Biochemist: The target is a DUF721 domain-containing protein from Eubacteriales.

Target sequence: MKKALAKIQKTEINTYIDEFVKARQKYFTVGQEWLEAKVTDEKIYVQIDRKQLEEELDDMIKISLQFGRVLPLEMKIQVRKVAGGAEISYMDNGAGSWRCGRIYAPEKAGRAASPEKRWGVQIA

Starting minibinder sequence: SKITLFLTQYRKDGETRFRVTLEREFDNGSKLLSKIENLTLDQAYTIIKAILDADGKDGAKKLFAVFEQLQKEALKNYEGAETSKEFIN

Predicted starting complex, target first:
């Protein structure tokens, strides 16, 4: 099999998102771009593939850096508790009305149905 | 009519892949969708940049002609790329 297998791990999502953002701060230039986490005080345990989530969030950041075209570029990852898990929202203030998607992280182990994440801009 | 450019991130065979869609919505609600699928992020980004660069000067007809050329180039240059066109009433 040449495809990667999912590794689902019990994860406290607020801590994970804080650490994700902290690890990336060194790659941003003060006054040009910044990334922040908005996490909850309430612990939320989810069953996720951490590598998949990391890749998806990194892809969203890459899109923002390439298409944001504003100074400063502001990016935010927000965690919200929802029924059955957590919702992770990615947002930026970029030009062109690109919207980054939401990721549902379920509390219970199961196939992580990572719904398609879709960005759009009306151009005419 | 309304033209929208979409980037979609999805999972295929354990990997993250991307789809670029150019959508035209007509006044009666019908839609024309042109797509390029099974892309890496960098490939999708290249396509999006090309269509956005074309936007400012040429109007809706030319955007779809440019996208059709991008579909042909993707099939030629990007391993595994797939294209489609779909009309929805």
């Amino acid at each position: 099999m040449k495809k990667a297998l999912a590794k689902i791990q019990k994860t406290e999502i607020n801590t994970y998102i804080d650490e994700f953002v902290k690890a990336r701060q060194k790659y941003f230039t003060v006054g040009q771009e910044w990334l922040e986490a908005k996490v909850t005080d309430e612990k939320i345990y989810v069953q996720i593939d951490r590598k998949q989530l990391e890749e998806e969030l990194d892809d969203m950041i890459k899109i923002s850096l390439q298409f944001g075209r504003v100074l400063p570029l502001e990016m935010k990852i927000q965690v919200r508790k929802v029924a059955g898990g957590a919702e992770i929202s990615y947002m930026d203030n970029g030009a062109g009305s690109w919207r980054c998607g939401r990721i549902y992280a379920p509390e219970k182990a199961g196939r992580a149905a990572s719904p398609e994440k879709r960005w759009g801009v009306q151009i005419a | 009519s309304k033209i929208t450019l979409f980037l979609t991130q999805y999972r295929k065979d354990g990997e993250t892949r991307f789809r670029v869609t150019l959508e035209r919505e007509f006044d009666n609600g019908s839609k024309l969708l042109s797509k390029i699928e099974n892309l890496t992020l960098d490939q999708a980004y290249t396509i999006i940049k090309a269509i956005l660069d074309a936007d400012g000067k040429d109007g809706a007809k030319k955007l779809f002609a440019v996208f059709e050329q991008l579909q042909k180039e993707a099939l030629k240059n990007y391993e595994g790329a797939e294209t489609s066109k779909e009309f929805i009433n």

Structural biologist: All structures and binding effects here are computed predictions, untested by experiment.

Biochemist: What does the swap D13N do? The binder's Asp13 sits in a loop, with no stable hold on the target.

Structural biologist: The modelled interface is essentially unchanged. Asn13 only grazes the target's Lys3, probably too little to matter, so the starting design stays.

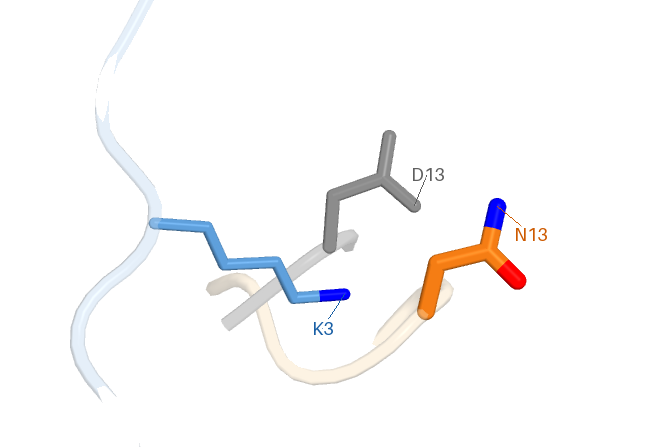
D13N near target Lys3, with the old side chain gray, the new one orange and target residues blue. Each close-up shows one of several predicted models, with close polar atoms joined by dashes; the text counts only contacts that most of the models share.

Biochemist: How about T16I+Y45E? Thr16, on the binder's second strand, brushes target Asp59. Tyr45, on its first helix, hydrogen-bonds to target Gln66 and rests against both Gln66 and Phe67.

Structural biologist: The modelled interface deteriorates, and the binder has no reliable placement. A carboxylate may be a poor neighbour for the target's Phe67, though either swap could be responsible.

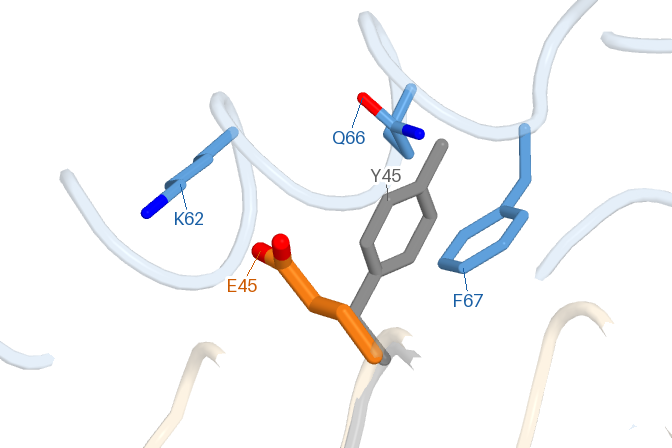
Y45E beside target Lys62, Gln66 and Phe67.

Biochemist: And T4Y+Q9K, on the binder's first strand? Thr4 touches target Gln122, while Gln9 lies against target Trp119 and pairs its backbone with Lys117.

Structural biologist: This variant also makes the modelled interface deteriorate. Its docking is uncertain, leaving no contacts to explain why.

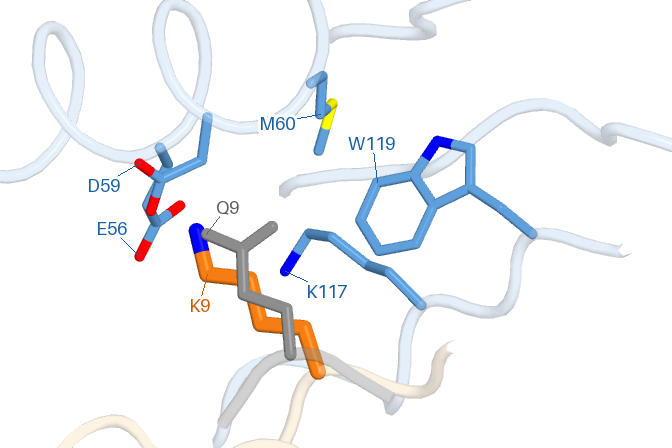
Q9K near target Glu56, Asp59, Lys117 and Trp119.

Biochemist: What about L7Q+L41N? Binder Leu7 contacts target Ile63, Trp98 and Trp119, with a backbone hydrogen bond to Trp119. Leu41, on the binder's first helix, meets target Asp59, Lys62 and Ile63.

Structural biologist: The modelled interface deteriorates, with no dependable arrangement of the chains. Both leucines cover the target's Ile63, and polar amides probably replace that greasy packing poorly.

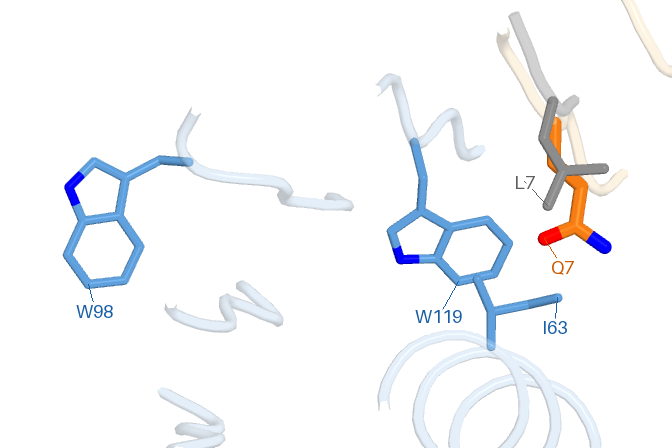
L7Q among target Ile63, Trp98 and Trp119.

Biochemist: L41Q+L52I changes the binder's Leu41 again, along with Leu52, which meets target Phe67 from the same helix.

Structural biologist: Again the modelled interface deteriorates, and the binding geometry is unclear. Polarity at 41 or a beta-branched side chain in the helix at 52 could be the cause.

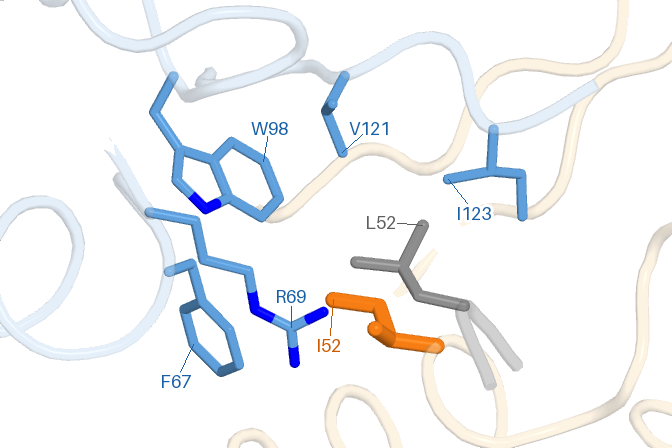
L52I near target Phe67, Arg69, Trp98 and Ile123.

Biochemist: What happens with R11L+L41Y? Arg11, on the binder's first strand, touches target Gln52, and Leu41 lies against the target helix around Ile63.

Structural biologist: The modelled interface deteriorates, and no convincing complex emerges. Tyrosine may be too bulky there, but losing the arginine could matter too.

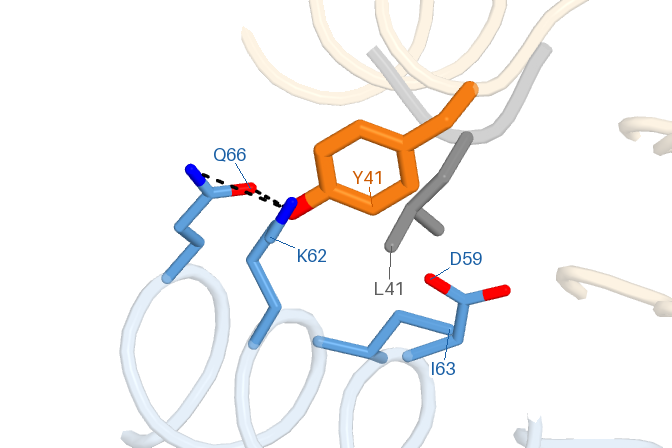
L41Y beside target Asp59, Lys62, Ile63 and Gln66.

Biochemist: Take F6W+Q9L+L52A+D55I. Binder Phe6 lies over target Arg118 and Gly120, while binder Gln9, Leu52 and Asp55 touch target Trp119, Phe67 and Ile123, respectively.

Structural biologist: Together they make the modelled interface deteriorate, leaving the binder's position unresolved. Alanine plausibly gives up packing on the target's Phe67, but the swaps cannot be separated.

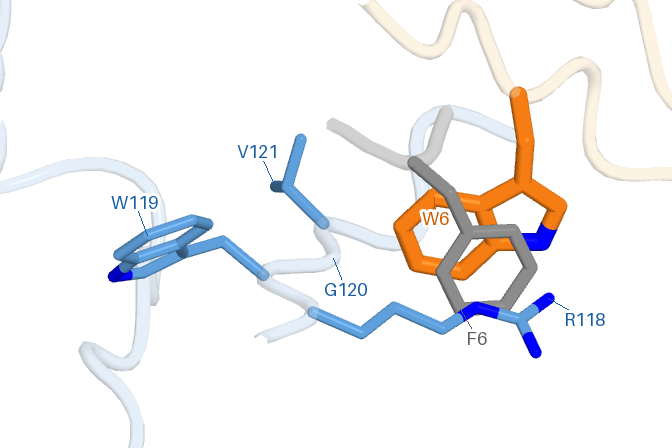
F6W, overlaid on the earlier design's pose, with target Arg118, Trp119, Gly120 and Val121.

Biochemist: And T8D+Y45R? Thr8, on the binder's first strand, touches target Glu116, and Tyr45 sits against target Gln66 and Phe67.

Structural biologist: The modelled interface holds about level. Asp8 forms a salt bridge with target Arg118, and Arg45 hydrogen-bonds to target Gln66 but leaves Phe67. Binder Leu7 also loses target Trp98. Gains and losses may cancel.

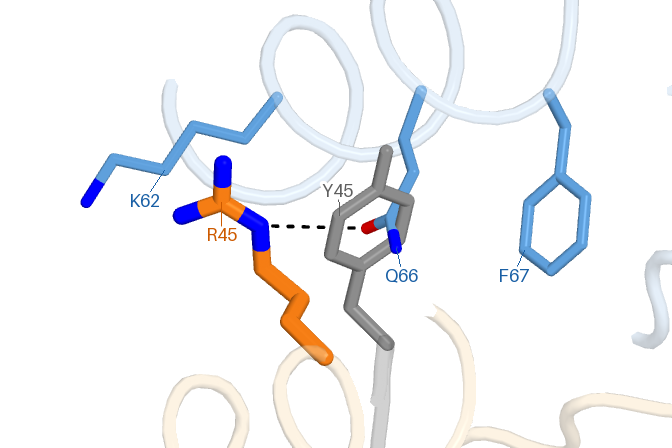
Y45R beside target Lys62, Gln66 and Phe67.

Biochemist: What of L5R+T8E+I48T+L52W? Binder Leu5 pairs its backbone with target Val121 and touches Trp98. Binder Thr8 meets target Glu116, Ile48 meets target Phe67 and Trp98, and Leu52 shares that Phe67.

Structural biologist: The modelled interface deteriorates, with no trustworthy docking. Adding charge, polarity and bulk around one hydrophobic patch probably disrupts it. The starting sequence is still the best design so far.

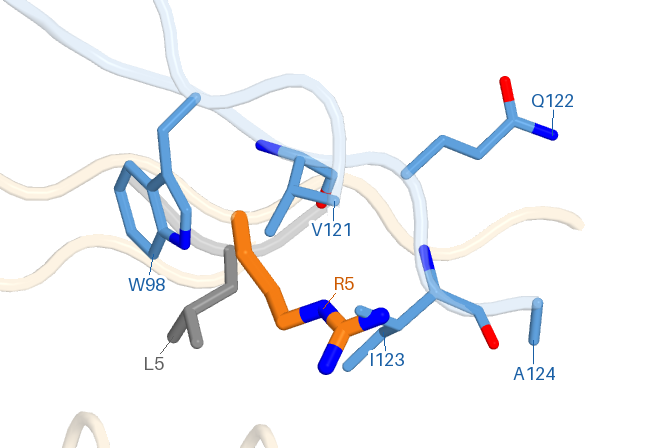
L5R, overlaid on the earlier design's pose, with target Trp98, Val121 and Ile123.

Biochemist: How does Q9R+Y45Q fare? Binder Gln9 contacts target Lys117 and Trp119, and binder Tyr45 contacts target Gln66 and Phe67.

Structural biologist: The modelled interface improves, and both swaps carry forward. Arg9 keeps the old contacts, reaches target Glu56 and forms salt bridges with Glu55 and Asp59. Gln45 hydrogen-bonds to target Gln66 and the Lys62 backbone but loses Phe67, while binder Leu52 gains target Arg69. Matching the acidic patch with arginine is a plausible reason, though neither swap is isolated.

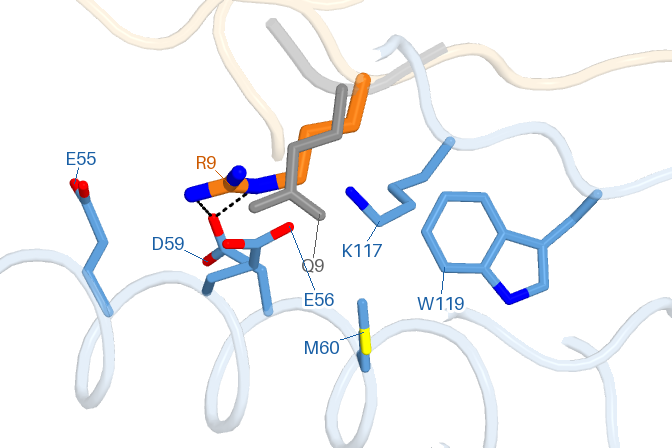
Q9R with target Glu55, Glu56, Asp59, Lys117 and Trp119.

Biochemist: Then Q45M alone, replacing the binder glutamine that hydrogen-bonds to target Lys62 and Gln66?

Structural biologist: The modelled interface improves greatly, making this the best design so far. Met45 gives up those hydrogen bonds and nestles against target Lys62, Gln66 and Phe67. Flexible, nonpolar packing apparently suits this site better than glutamine's polar bonds.

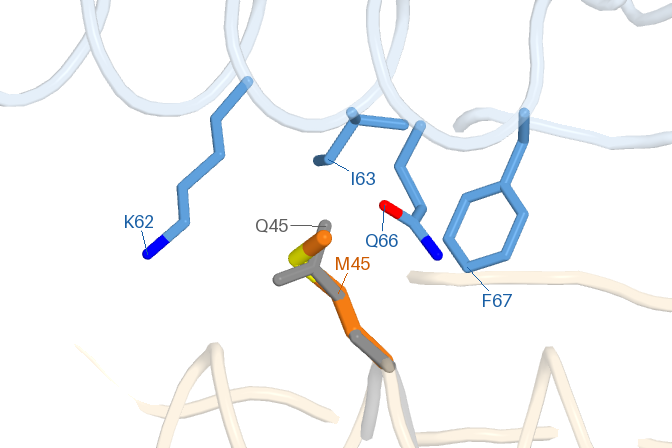
Q45M among target Lys62, Ile63, Gln66 and Phe67.

Biochemist: What about R11H+L32P? Binder Arg11 now has a salt bridge with target Glu55. Leu32, on the binder's third strand, has no persistent target contact.

Structural biologist: With this pair the modelled interface improves, and both are kept. Neither new residue steadily touches the target. Binder Thr4 gains packing on target Gly120 and Val121, and binder Leu5 on Val121. Meanwhile target Glu55 loses its bonds to binder Arg9 and Thr16, and binder Ile3 stops packing against target Ile123. The first strand may settle differently, but the contacts don't clearly explain the gain.

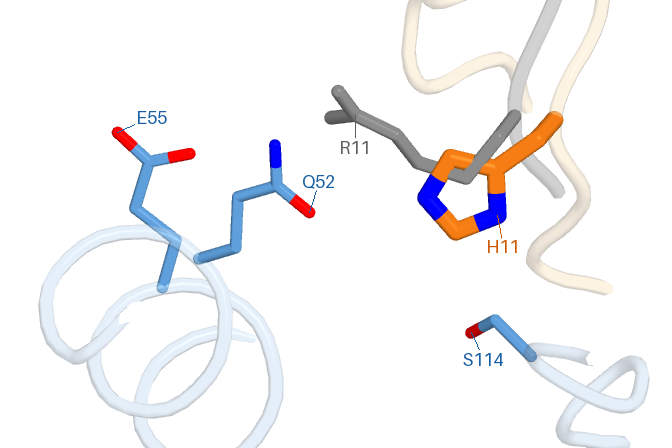
R11H near target Gln52, Glu55 and Ser114.

Biochemist: And T8D+N28S+D55V+N89Q? Binder Thr8 now touches target Glu116 and hydrogen-bonds to Arg118. The binder's Asp55 and its loop residues Asn28 and Asn89 make no lasting contact.

Structural biologist: The modelled interface improves, so all these swaps join the best design so far. Asp8 forms a salt bridge with target Arg118, despite the like charge of nearby Glu116. Val55 skims target Ile123, Ser28 and Gln89 stay uninvolved, and binder Asp53 loses its salt bridge to target Arg69. The new charge pair may help, but T8D also appears in a variant that holds level, so its share is uncertain.

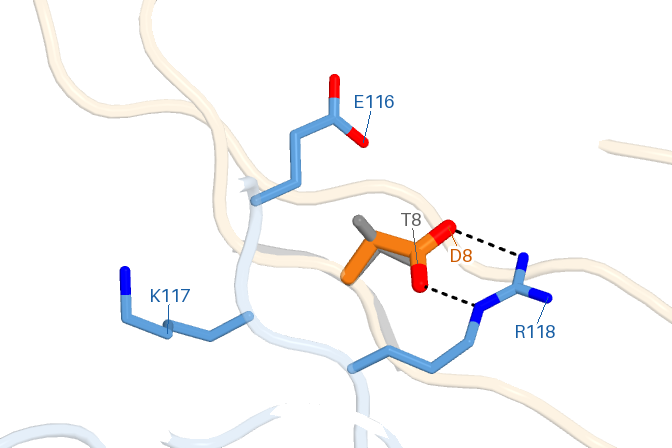
T8D beside target Glu116, Lys117 and Arg118.

Biochemist: What does R9K do? Binder Arg9 currently forms salt bridges with target Glu56 and Asp59 and pairs its backbone with Lys117.

Structural biologist: The modelled interface deteriorates sharply, so arginine stays. Lys9 keeps target Asp59 and Lys117 but loses Glu56. Binder Phe18 and Arg19 also let go of target Asp59 and Glu116, respectively, although binder Met45 gains target Ile63 and binder Asp53 regains target Arg69. Charge alone seems insufficient: arginine's broad guanidinium group probably spans the acidic residues as lysine cannot.

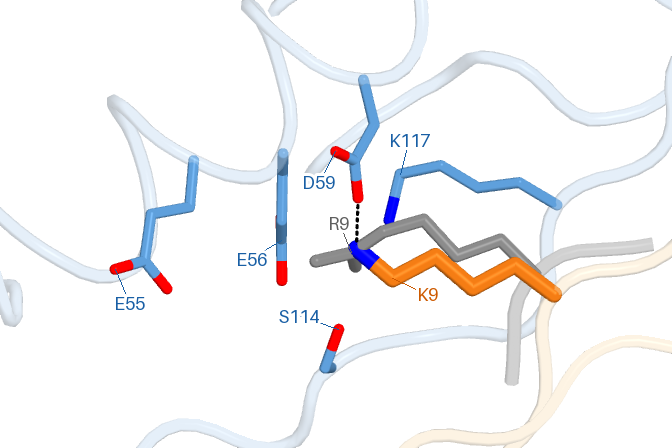
R9K with target Glu55, Glu56, Asp59 and Lys117.

Biochemist: Consider K2M+L5K+D8P+L41K. Binder Lys2 touches target Gln122, Leu5 meets target Val121 and Ile123, Asp8 pairs with target Arg118, and Leu41 rests on target Asp59, Lys62 and Ile63.

Structural biologist: The modelled interface deteriorates severely, and the binder cannot be placed with confidence. Proline likely distorts the pairing strand, while the lysines put charge into nonpolar contacts. None of these swaps is kept.

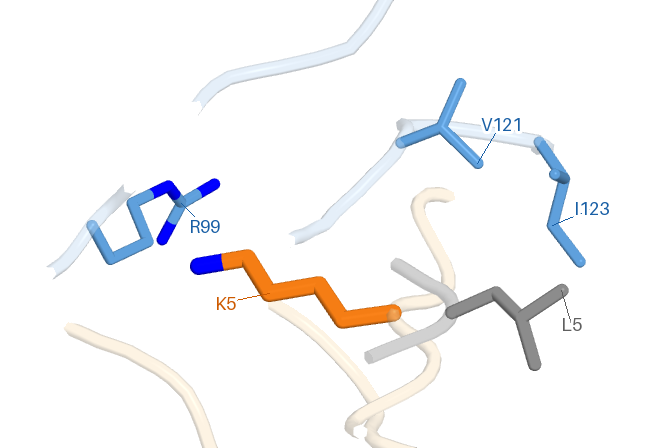
L5K, overlaid on the earlier design's pose, with target Arg99, Val121 and Ile123.

Biochemist: And F6W by itself? Binder Phe6 now lies against target Arg99, Arg118 and Gly120.

Structural biologist: The modelled interface deteriorates, so phenylalanine remains. Trp6 keeps those partners and adds target Trp119, and binder Ile3 and Val55 pack against target Ile123. However, binder Thr4 loses target Gly120, Val121 and Gln122. The larger ring may nudge the strand out of its close fit.

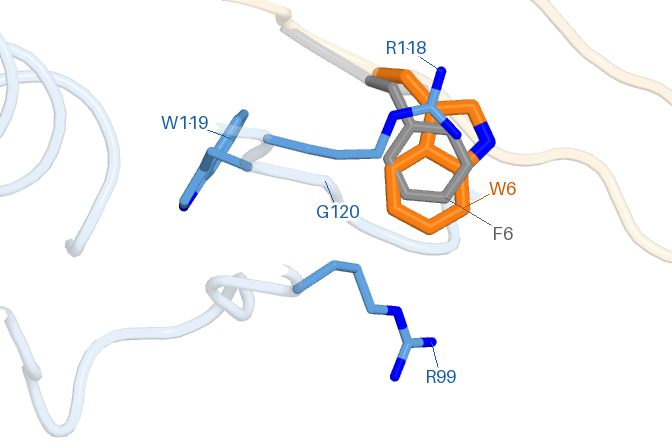
F6W against target Arg99, Arg118, Trp119 and Gly120.

Biochemist: How about E25K+M45D? Glu25, on the binder's second strand, forms a salt bridge with target Arg99, and Met45 sits against target Lys62, Gln66 and Phe67.

Structural biologist: Here the modelled interface deteriorates markedly, and the variant is dropped. Lys25 loses the salt bridge, and Asp45 touches target Gln66 and Phe67 but not Lys62. Binder Thr4 loses its packing too, despite added packing elsewhere on target Arg118 and Ile123. Both the charge reversal and a carboxylate against the target's Phe67 could contribute.

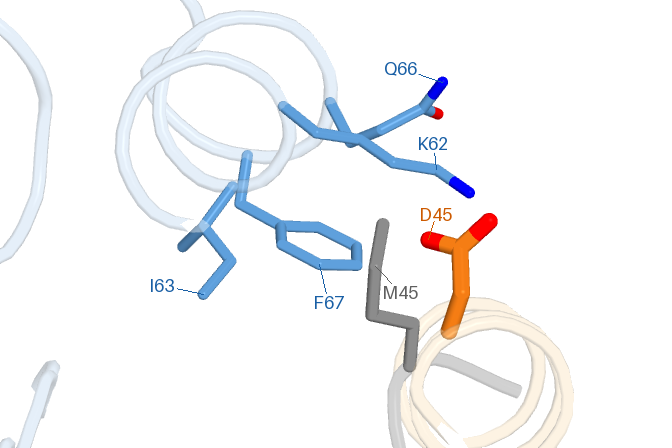
M45D among target Lys62, Ile63, Gln66 and Phe67.

Biochemist: Which design is best overall?

Structural biologist: The one carrying T8D+Q9R+R11H+N28S+L32P+Y45M+D55V+N89Q. Its modelled interface improves greatly on the start and is predicted with confidence.

Final sequence: SKITLFLDRYHKDGETRFRVTLEREFDSGSKPLSKIENLTLDQAMTIIKAILDAVGKDGAKKLFAVFEQLQKEALKNYEGAETSKEFIQ

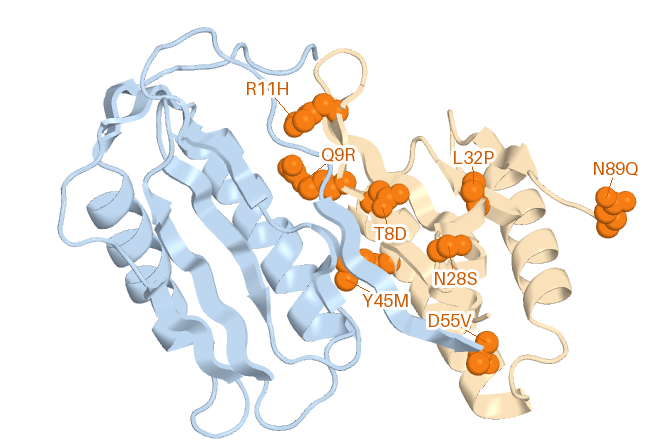
The whole final complex, with the target pale blue, the binder pale orange and side chains that differ from the start as orange spheres.

Biochemist: So what does this target want from a binder?

Structural biologist: The predictions favor a binder strand whose residues 3, 5, 7 and 9 pair backbones with the target between Lys117 and Ala124. Along it, they favor leucines at 5 and 7, phenylalanine over tryptophan at 6, and especially arginine over lysine at 9, facing target Glu56 and Asp59.

On the binder's helix, they favor nonpolar side chains at 41, 45, 48 and 52, covering the target around Ile63 and Phe67, with Met45 the clearest single gain. Complementary charges surround this core, though their separate worth is untested: binder Asp8 and Glu23 face target Arg118, Glu25 faces target Arg99, Asp42 faces target Lys62, and Arg19 faces target Glu116.

Judging from combined swaps only, the predictions argue against proline in the pairing strand, acidic residues at binder position 45, and polar or charged replacements for the binder's leucines at 5, 7 and 41.